User: Which surface of the target, dihydrodipicolinate reductase from Aestuariivirga, does this 94-residue minibinder cover?

Target: MFTTRAAALRFWGVALALAALAAPAAAEKLQGAALKSFISGKRIYLAVPLGGEIPLTYRPGGVVDGSGEAAGLGRYMTPKDSGRWWVSGEKLCQKWRQWYDGKTFCFTVTKLAANKIKWVRDDGRSGVARLR

Starting binder: MSIKEEMREAAEEFIREYFERERRRGRKEFDYEELRRELREFFVEKIREIARRRGIKNPDDLFMRKFFDFFFLAEELLERHVRNFFDFSFFERQ

Co-folded model of the target and the binder:
Amino acid sequence: MFTTRAAALRFWGVALALAALAAPAAAEKLQGAALKSFISGKRIYLAVPLGGEIPLTYRPGGVVDGSGEAAGLGRYMTPKDSGRWWVSGEKLCQKWRQWYDGKTFCFTVTKLAANKIKWVRDDGRSGVARLR
Amino acid sequence: MSIKEEMREAAEEFIREYFERERRRGRKEFDYEELRRELREFFVEKIREIARRRGIKNPDDLFMRKFFDFFFLAEELLERHVRNFFDFSFFERQ
């Protein structure tokens, strides 16, 4: 009574070929007004090399807040900071009170999926972050 | 010695000791997430030690100022040392 699935493979073979042709075209470089609109009001979870994520909140009006507790740093510390963000042409720029030694850094931002971005800093360092 | 140089020296020693320990245990596979957790804890403890020695009142302030420098240092060291031990898939991107 057990029929083989051989007959179904003909139709599914076409579906597999279509999937192989279509890498999701999700990558989209964000800039200008689109970048500002995308970032404003977002909570972004920055993936970090030592594991975990750093939640950042990009408030309308150019304030950004962050906490390092999600990276496992909260035992003796309250690792939080705040700063300013703005869009300058193609880039998201930030100046934190203390993070980055208080220096301005700018990033290009590429949307990889509905809830995931890639960032590239001016010095070539890069990483990923998810949104919620 | 700068804080960055001190952290690099201490982190390199920590990582060498971690892999020496793993070799003595005869482990053929190591737990990368364990290494990352231990290195994170090491950085936190070392930052506290540096802050005390240099008279910095709040270790959080030192960490906040050097946050990404320390995390990128850790990534550089992990890539170098893990790659050297296993000669394989650590090169996978992102």
């Amino acid at each position: 009574m057990f029929t083989t699935r051989a007959a179904a493979l003909r139709f599914w073979g076409v579906a597999l070929a279509l999937a192989a042709l279509a890498a999701p075209a999700a990558a989209e470089k964000l800039q200008g007004a689109a970048l500002k609109s995308f970032i404003s009001g977002k909570r972004i979870y920055l993936a970090v090399p030592l594991g975990g994520e750093i939640p950042l909140t990009y408030r309308p009006g150019g304030v950004v807040d962050g906490s390092g507790e999600a990276a496992g740093l909260g035992r003796y510390m309250t690792p939080k900071d705040s700063g300013r963000w703005w869009v300058s042409g193609e880039k998201l720029c930030q100046k934190w009170r203390q993070w980055y030694d208080g220096k301005t850094f700018c990033f290009t931002v590429t949307k990889l999926a509905a809830n995931k971005i890639k960032w590239v800093r001016d010095d070539g360092r890069s990483g990923v972050a998810r949104l919620r | 010695m700068s804080i960055k140089e001190e952290m690099r020296e201490a982190a390199e020693e920590f990582i060498r000791e971690y892999f020496e320990r793993e070799r003595r245990r005869g482990r053929k596979e190591f737990d990368y997430e364990e290494l990352r957790r231990e290195l994170r804890e090491f950085f936190v403890e070392k930052i506290r030690e540096i802050a005390r020695r240099r008279g910095i009142k709040n270790p959080d302030d030192l960490f906040m100022r050097k946050f990404f420098d320390f995390f990128f240092l850790a990534e550089e060291l992990l890539e170098r040392h893990v790659r050297n031990f296993f000669d394989f898939s650590f090169f996978e991107r992102q």

Reply: It covers a patch of strands and loops. Binder helices 2 and 3 flank the target's P49 and L50 and reach its L73, Y76 and M77. Helix 3 also crosses target Q98 through D101 and extends to W119 and R125. All structures and outcomes here are computed rather than measured, with binding predicted from how a model rates the interface.

User: What happens with E41Q and F63D? Binder E41 grazes target R75, and F63 rests on target M77.

Reply: This variant is a far poorer predicted binder and cannot be placed reliably. Putting a charge against methionine is a plausible cost, though the mutations are not separated.

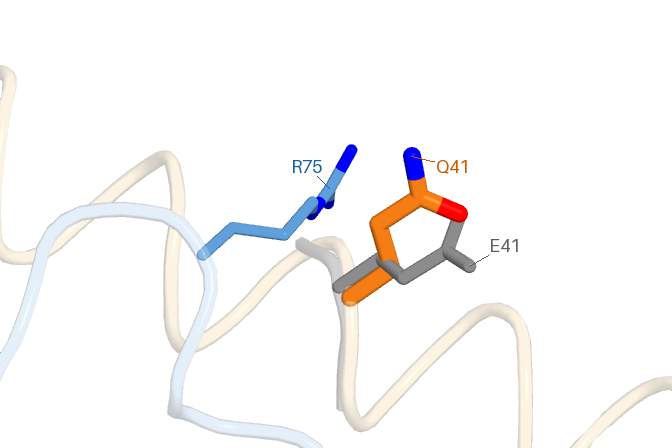
E41Q near target R75, with the variant overlaid on the earlier pose; close-ups show old side chains gray, new ones orange and target residues blue. The close-ups each come from a single predicted structure, whose polar contacts are dashed; the description keeps to bonds found in a majority of the models.

User: And R40H with E45W? In helix 2, R40 touches target L50 and L73 and hydrogen-bonds to the L50 backbone, while E45 has no lasting contact.

Reply: Predicted binding is essentially unchanged. The pose shifts, and H40 bonds to the target's A71 backbone while still touching L73. W45 stays unengaged. Binder Y32 and L78 replace R36 and L39 against target L50, perhaps an even trade.

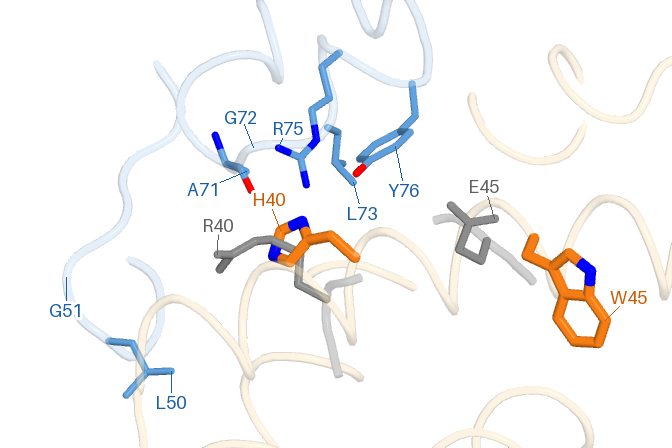
R40H and E45W with target L50, A71, L73 and Y76.

User: What about L78F, where the helix 3 leucine just brushes target L50?

Reply: The predicted effect is neutral. The ring finds no steady partner, and the pose shifts, taking binder F43 and A74 off target L50. These contacts do not explain the even result.

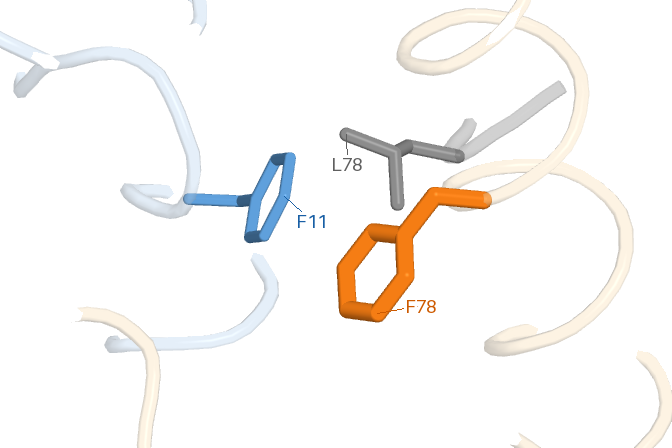
L78F near target F11, with the old binder overlaid on the new pose.

User: How do P59R and D61P fare? In helix 3, P59 skims target M77, and D61 hydrogen-bonds to target Q98.

Reply: The variant is far inferior by the score, with no dependable placement. Proline at 61 may disturb the helix, or losing it at 59 may loosen the helix's start.

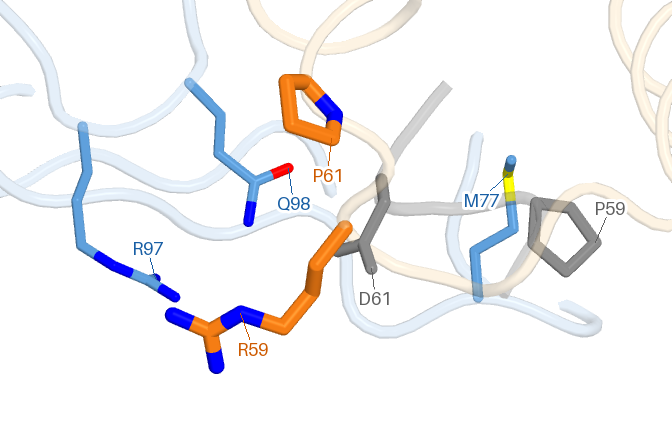
P59R and D61P near target M77, R97 and Q98, with the variant overlaid on the earlier pose.

User: Consider R36L and L39E. Both binder residues touch target L50, and R36 bonds to the target's P49 backbone.

Reply: Predicted binding is reduced, and the pose is uncertain. Leucine cannot make that side-chain hydrogen bond, and glutamate is a poor neighbor for a nonpolar group, so either could contribute.

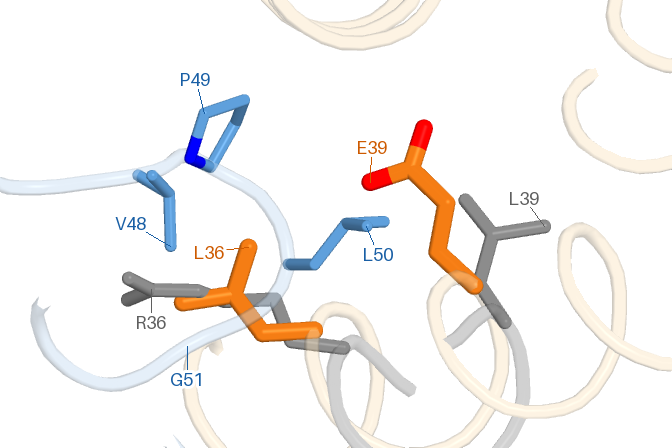
R36L and L39E by target V48, P49, L50 and G51.

User: What of D61E with E75R? Binder D61 bonds to target Q98, and E75 lies against target P49.

Reply: Predicted binding holds steady. E61 only grazes Q98, while R75 keeps P49 and bonds to the target's S126 backbone. Binder F43 leaves target L50. Gains and losses may cancel, and the start remains the best design so far.

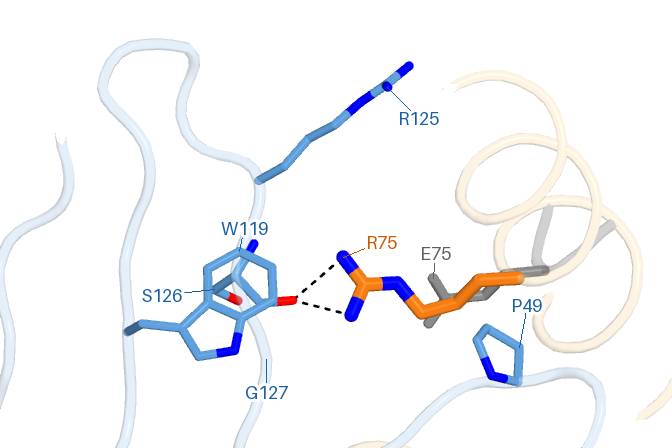
E75R with target P49, W119, R125 and S126.

User: And R40P alone, replacing the arginine that meets target L50 and L73?

Reply: It is predicted to boost binding, and becomes the best design so far. P40 only brushes target L73 and Y76. Binder R36 switches its backbone bond from target P49 to L50, while L39 and F43 lose L50. The contacts hardly explain the gain, though this nonpolar patch may prefer a nonpolar neighbor.

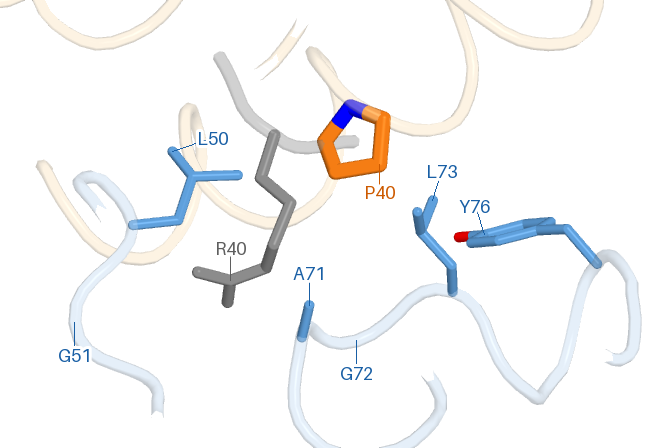
R40P with target L50, L73 and Y76.

User: In that design, binder E41 touches and hydrogen-bonds to target Y76. What does E41D do?

Reply: Predicted binding is about the same. D41 keeps both interactions and adds a salt bridge to target R75. Exposed charge pairs often bring little because water competes for them, which may apply here.

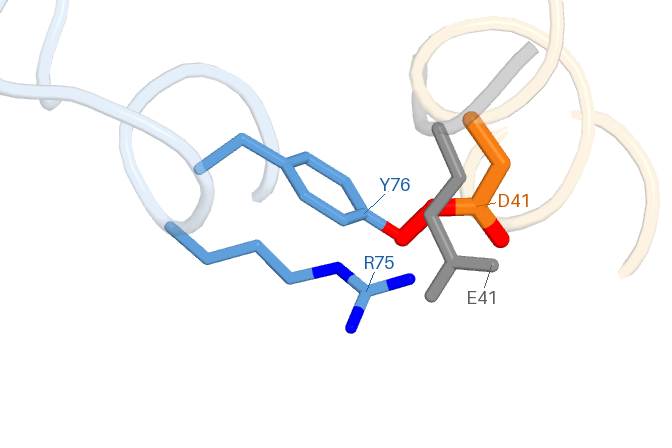
E41D with target R75 and Y76.

User: How about P40L with F67L? Binder P40 skims target L73 and Y76, and F67 in helix 3 contacts target I54, G68, L73 and W99.

Reply: The predicted effect is strongly positive, making this the best design so far. L40 settles against L73 and Y76, and L67 keeps L73 and W99. Binder L39, F71 and A74 gain contact with target L50. Leucine suits a helix better than proline, and a smaller residue at 67 may let the helices seat better, but neither mutation can be credited alone.

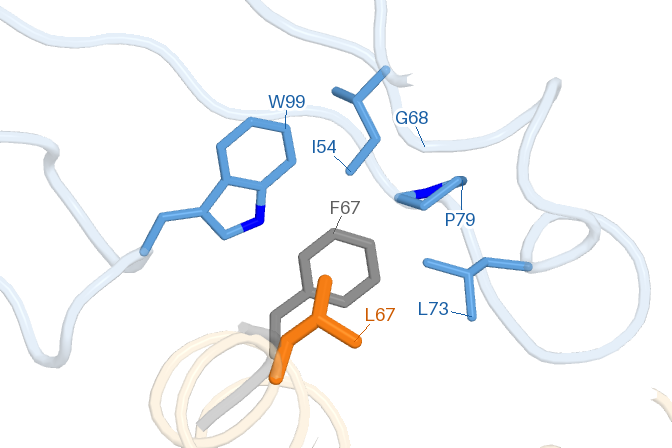
F67L with target I54, G68, L73 and W99.

User: What follows from D61H, given the aspartate's hydrogen bond to target Q98?

Reply: Predicted binding stays level. H61 leans on Q98 without that bond, suggesting the bond is dispensable.

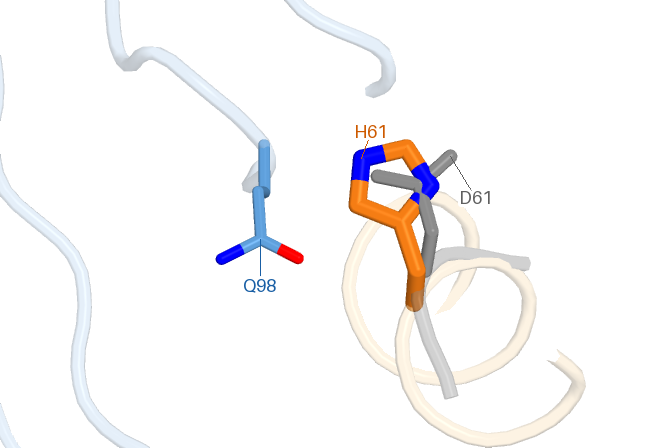
D61H beside target Q98.

User: And Y32W, at a helix 2 position with no steady target contact?

Reply: The predicted effect is negligible. Tryptophan also stays clear of the target, so its extra surface probably goes unused.

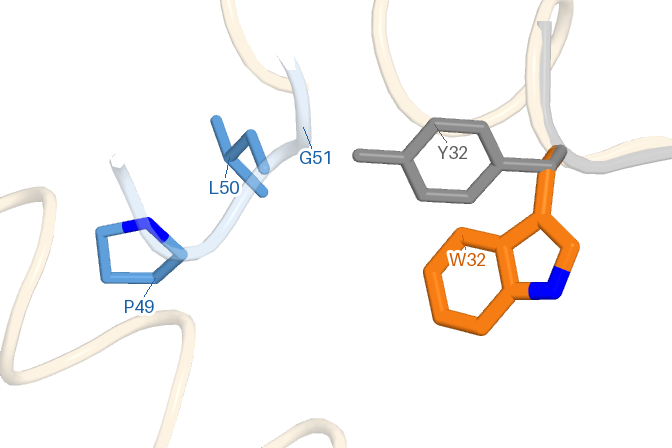
Y32W near target P49, L50 and G51.

User: Binder E75 sits against target P49. What does E75M do?

Reply: Predicted binding is unchanged. Methionine keeps the contact, which likely depends on the side chain's carbons more than its charge.

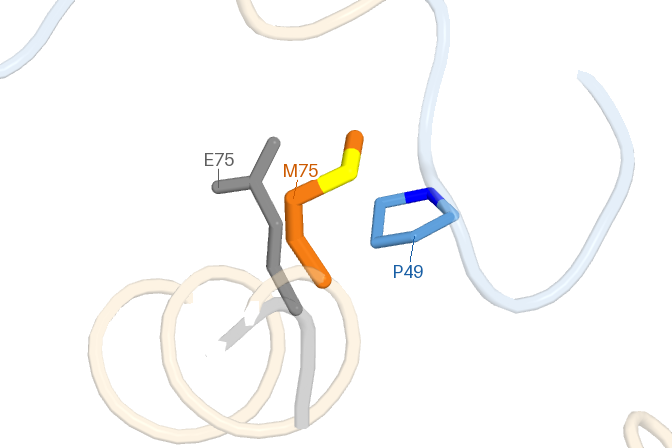
E75M beside target P49.

User: What about F68W with E75K? Binder F68 meets target L46, I54, W99 and Y100, and E75 meets P49.

Reply: The pair is predicted to diminish binding. W68 keeps those partners and adds target V48, which binder F71 loses, while K75 retains P49. Since position 75 tolerates other changes, crowding by tryptophan is the likelier cause, though it is not isolated.

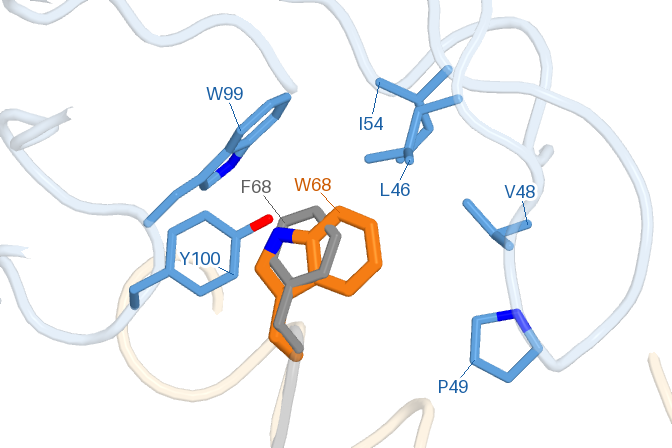
F68W with target L46, V48, I54, W99 and Y100.

User: Take V44A and M64F. Binder V44 touches target Y76, and M64 nestles among target M77, P79, K80, Q98 and W99.

Reply: This is a much poorer predicted binder. A44 still touches Y76. F64 keeps P79 and W99 and reaches target T78, but loses M77, K80 and Q98. A rigid ring probably cannot follow this hollow as flexible methionine does, and the smaller alanine may add to the cost.

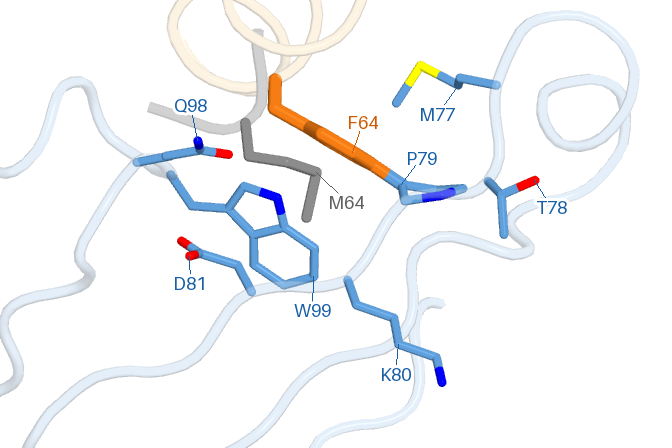
M64F with target M77, T78, P79, K80, Q98 and W99.

User: And L39F with F71Q? Binder L39 touches target L50, and F71 spans target V48, P49, L50 and I54.

Reply: Predicted binding is sharply reduced. The pose shifts, F39 loses steady contact, and Q71 keeps V48 and P49 but trades L50 and I54 for target L73. Uncovering L50 and putting a polar amide among nonpolar groups may both hurt.

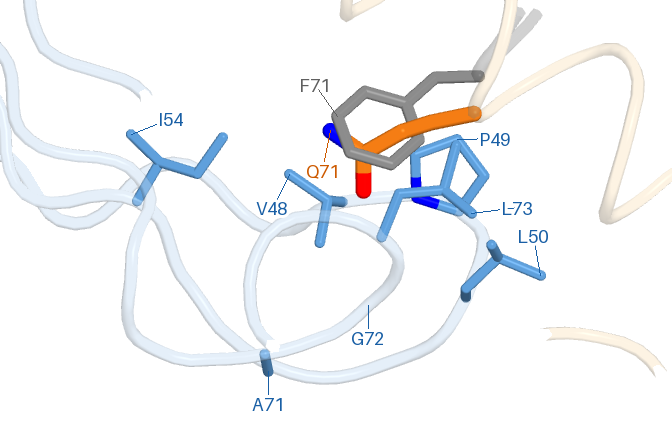
F71Q with target V48, P49, L50, I54 and L73.

User: What do R36K and D61E do together? Binder R36 now rests on target L50, and D61 bonds to target Q98.

Reply: The variant is superior by the score and becomes the best design so far. K36 stays on L50, and E61 makes only glancing contact with Q98. The contacts offer no clear reason, and neither mutation appears alone.

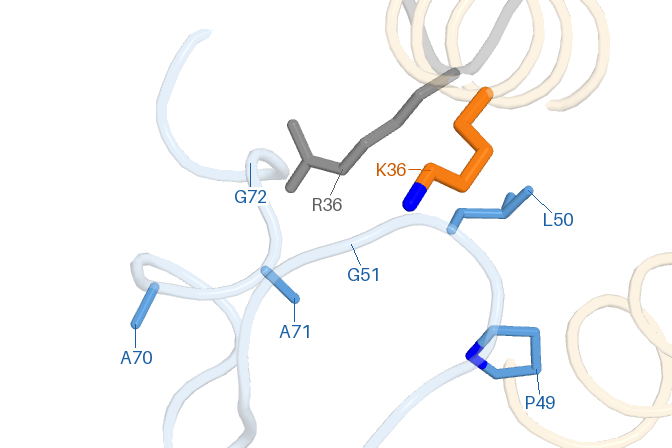
R36K with target P49, L50, G51 and A71.

User: How do M64T and F72Y fare? Binder M64 contacts target M77, P79, K80, Q98 and W99, and F72 contacts target W119, R121 and R125.

Reply: The predicted effect is strongly negative. T64 retains only Q98 and W99, while Y72 keeps R125 but exchanges W119 and R121 for target P49. Binder L39 and F43 also leave target L50. Short, branched threonine probably underfills the hollow, and the tyrosine hydroxyl may displace its ring; their shares are unresolved.

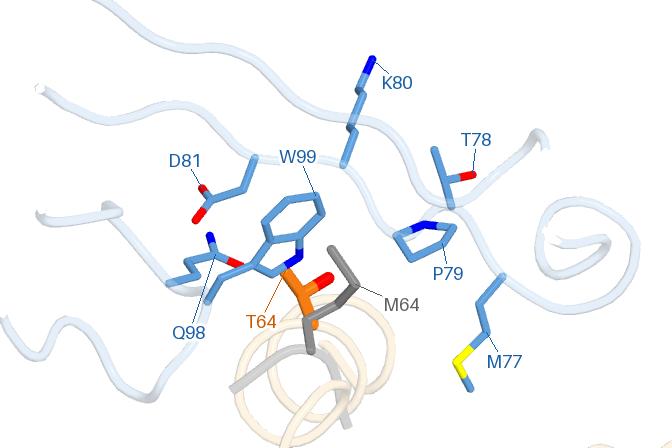
M64T with target M77, P79, K80, Q98 and W99.

User: Which design comes out best overall?

Reply: The one carrying R36K, R40L, D61E and F67L relative to the start. It is a far better predicted binder, with a confidently modelled interface.

Final binder: MSIKEEMREAAEEFIREYFERERRRGRKEFDYEELKRELLEFFVEKIREIARRRGIKNPDELFMRKLFDFFFLAEELLERHVRNFFDFSFFERQ

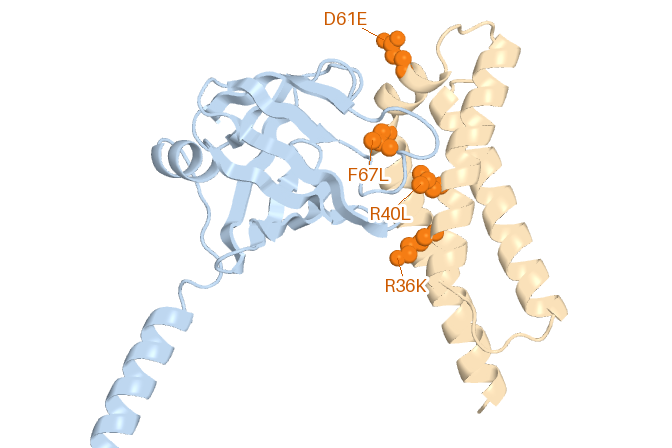
The whole final complex, with the target pale blue, the binder pale orange and side chains that differ from the start as orange spheres.

User: What does this target want from a binder?

Reply: The predictions favor well-fitted nonpolar side chains. On binder helix 2, that means L39 and F43 against target L50, alongside K36, and leucine at 40 against target L73 and Y76. On helix 3, they favor F63 on target M77, flexible M64 by target P79 and W99, leucine at 67, and phenylalanines at 68, 71 and 72 across target L46, V48, I54 and W119. Binder R65 and K66 pair with target D101 in the model, though neither is varied.

Binder positions 32, 41, 61, 75 and 78 tolerate some substitution, with no single mutation there giving a predicted gain. The predictions disfavor acids at 39 or 63, proline at 61, a ring or short side chain at 64, tryptophan at 68 and polar groups at 71 or 72. Each of these cautions comes from paired mutations, so the blame on any one position is an inference.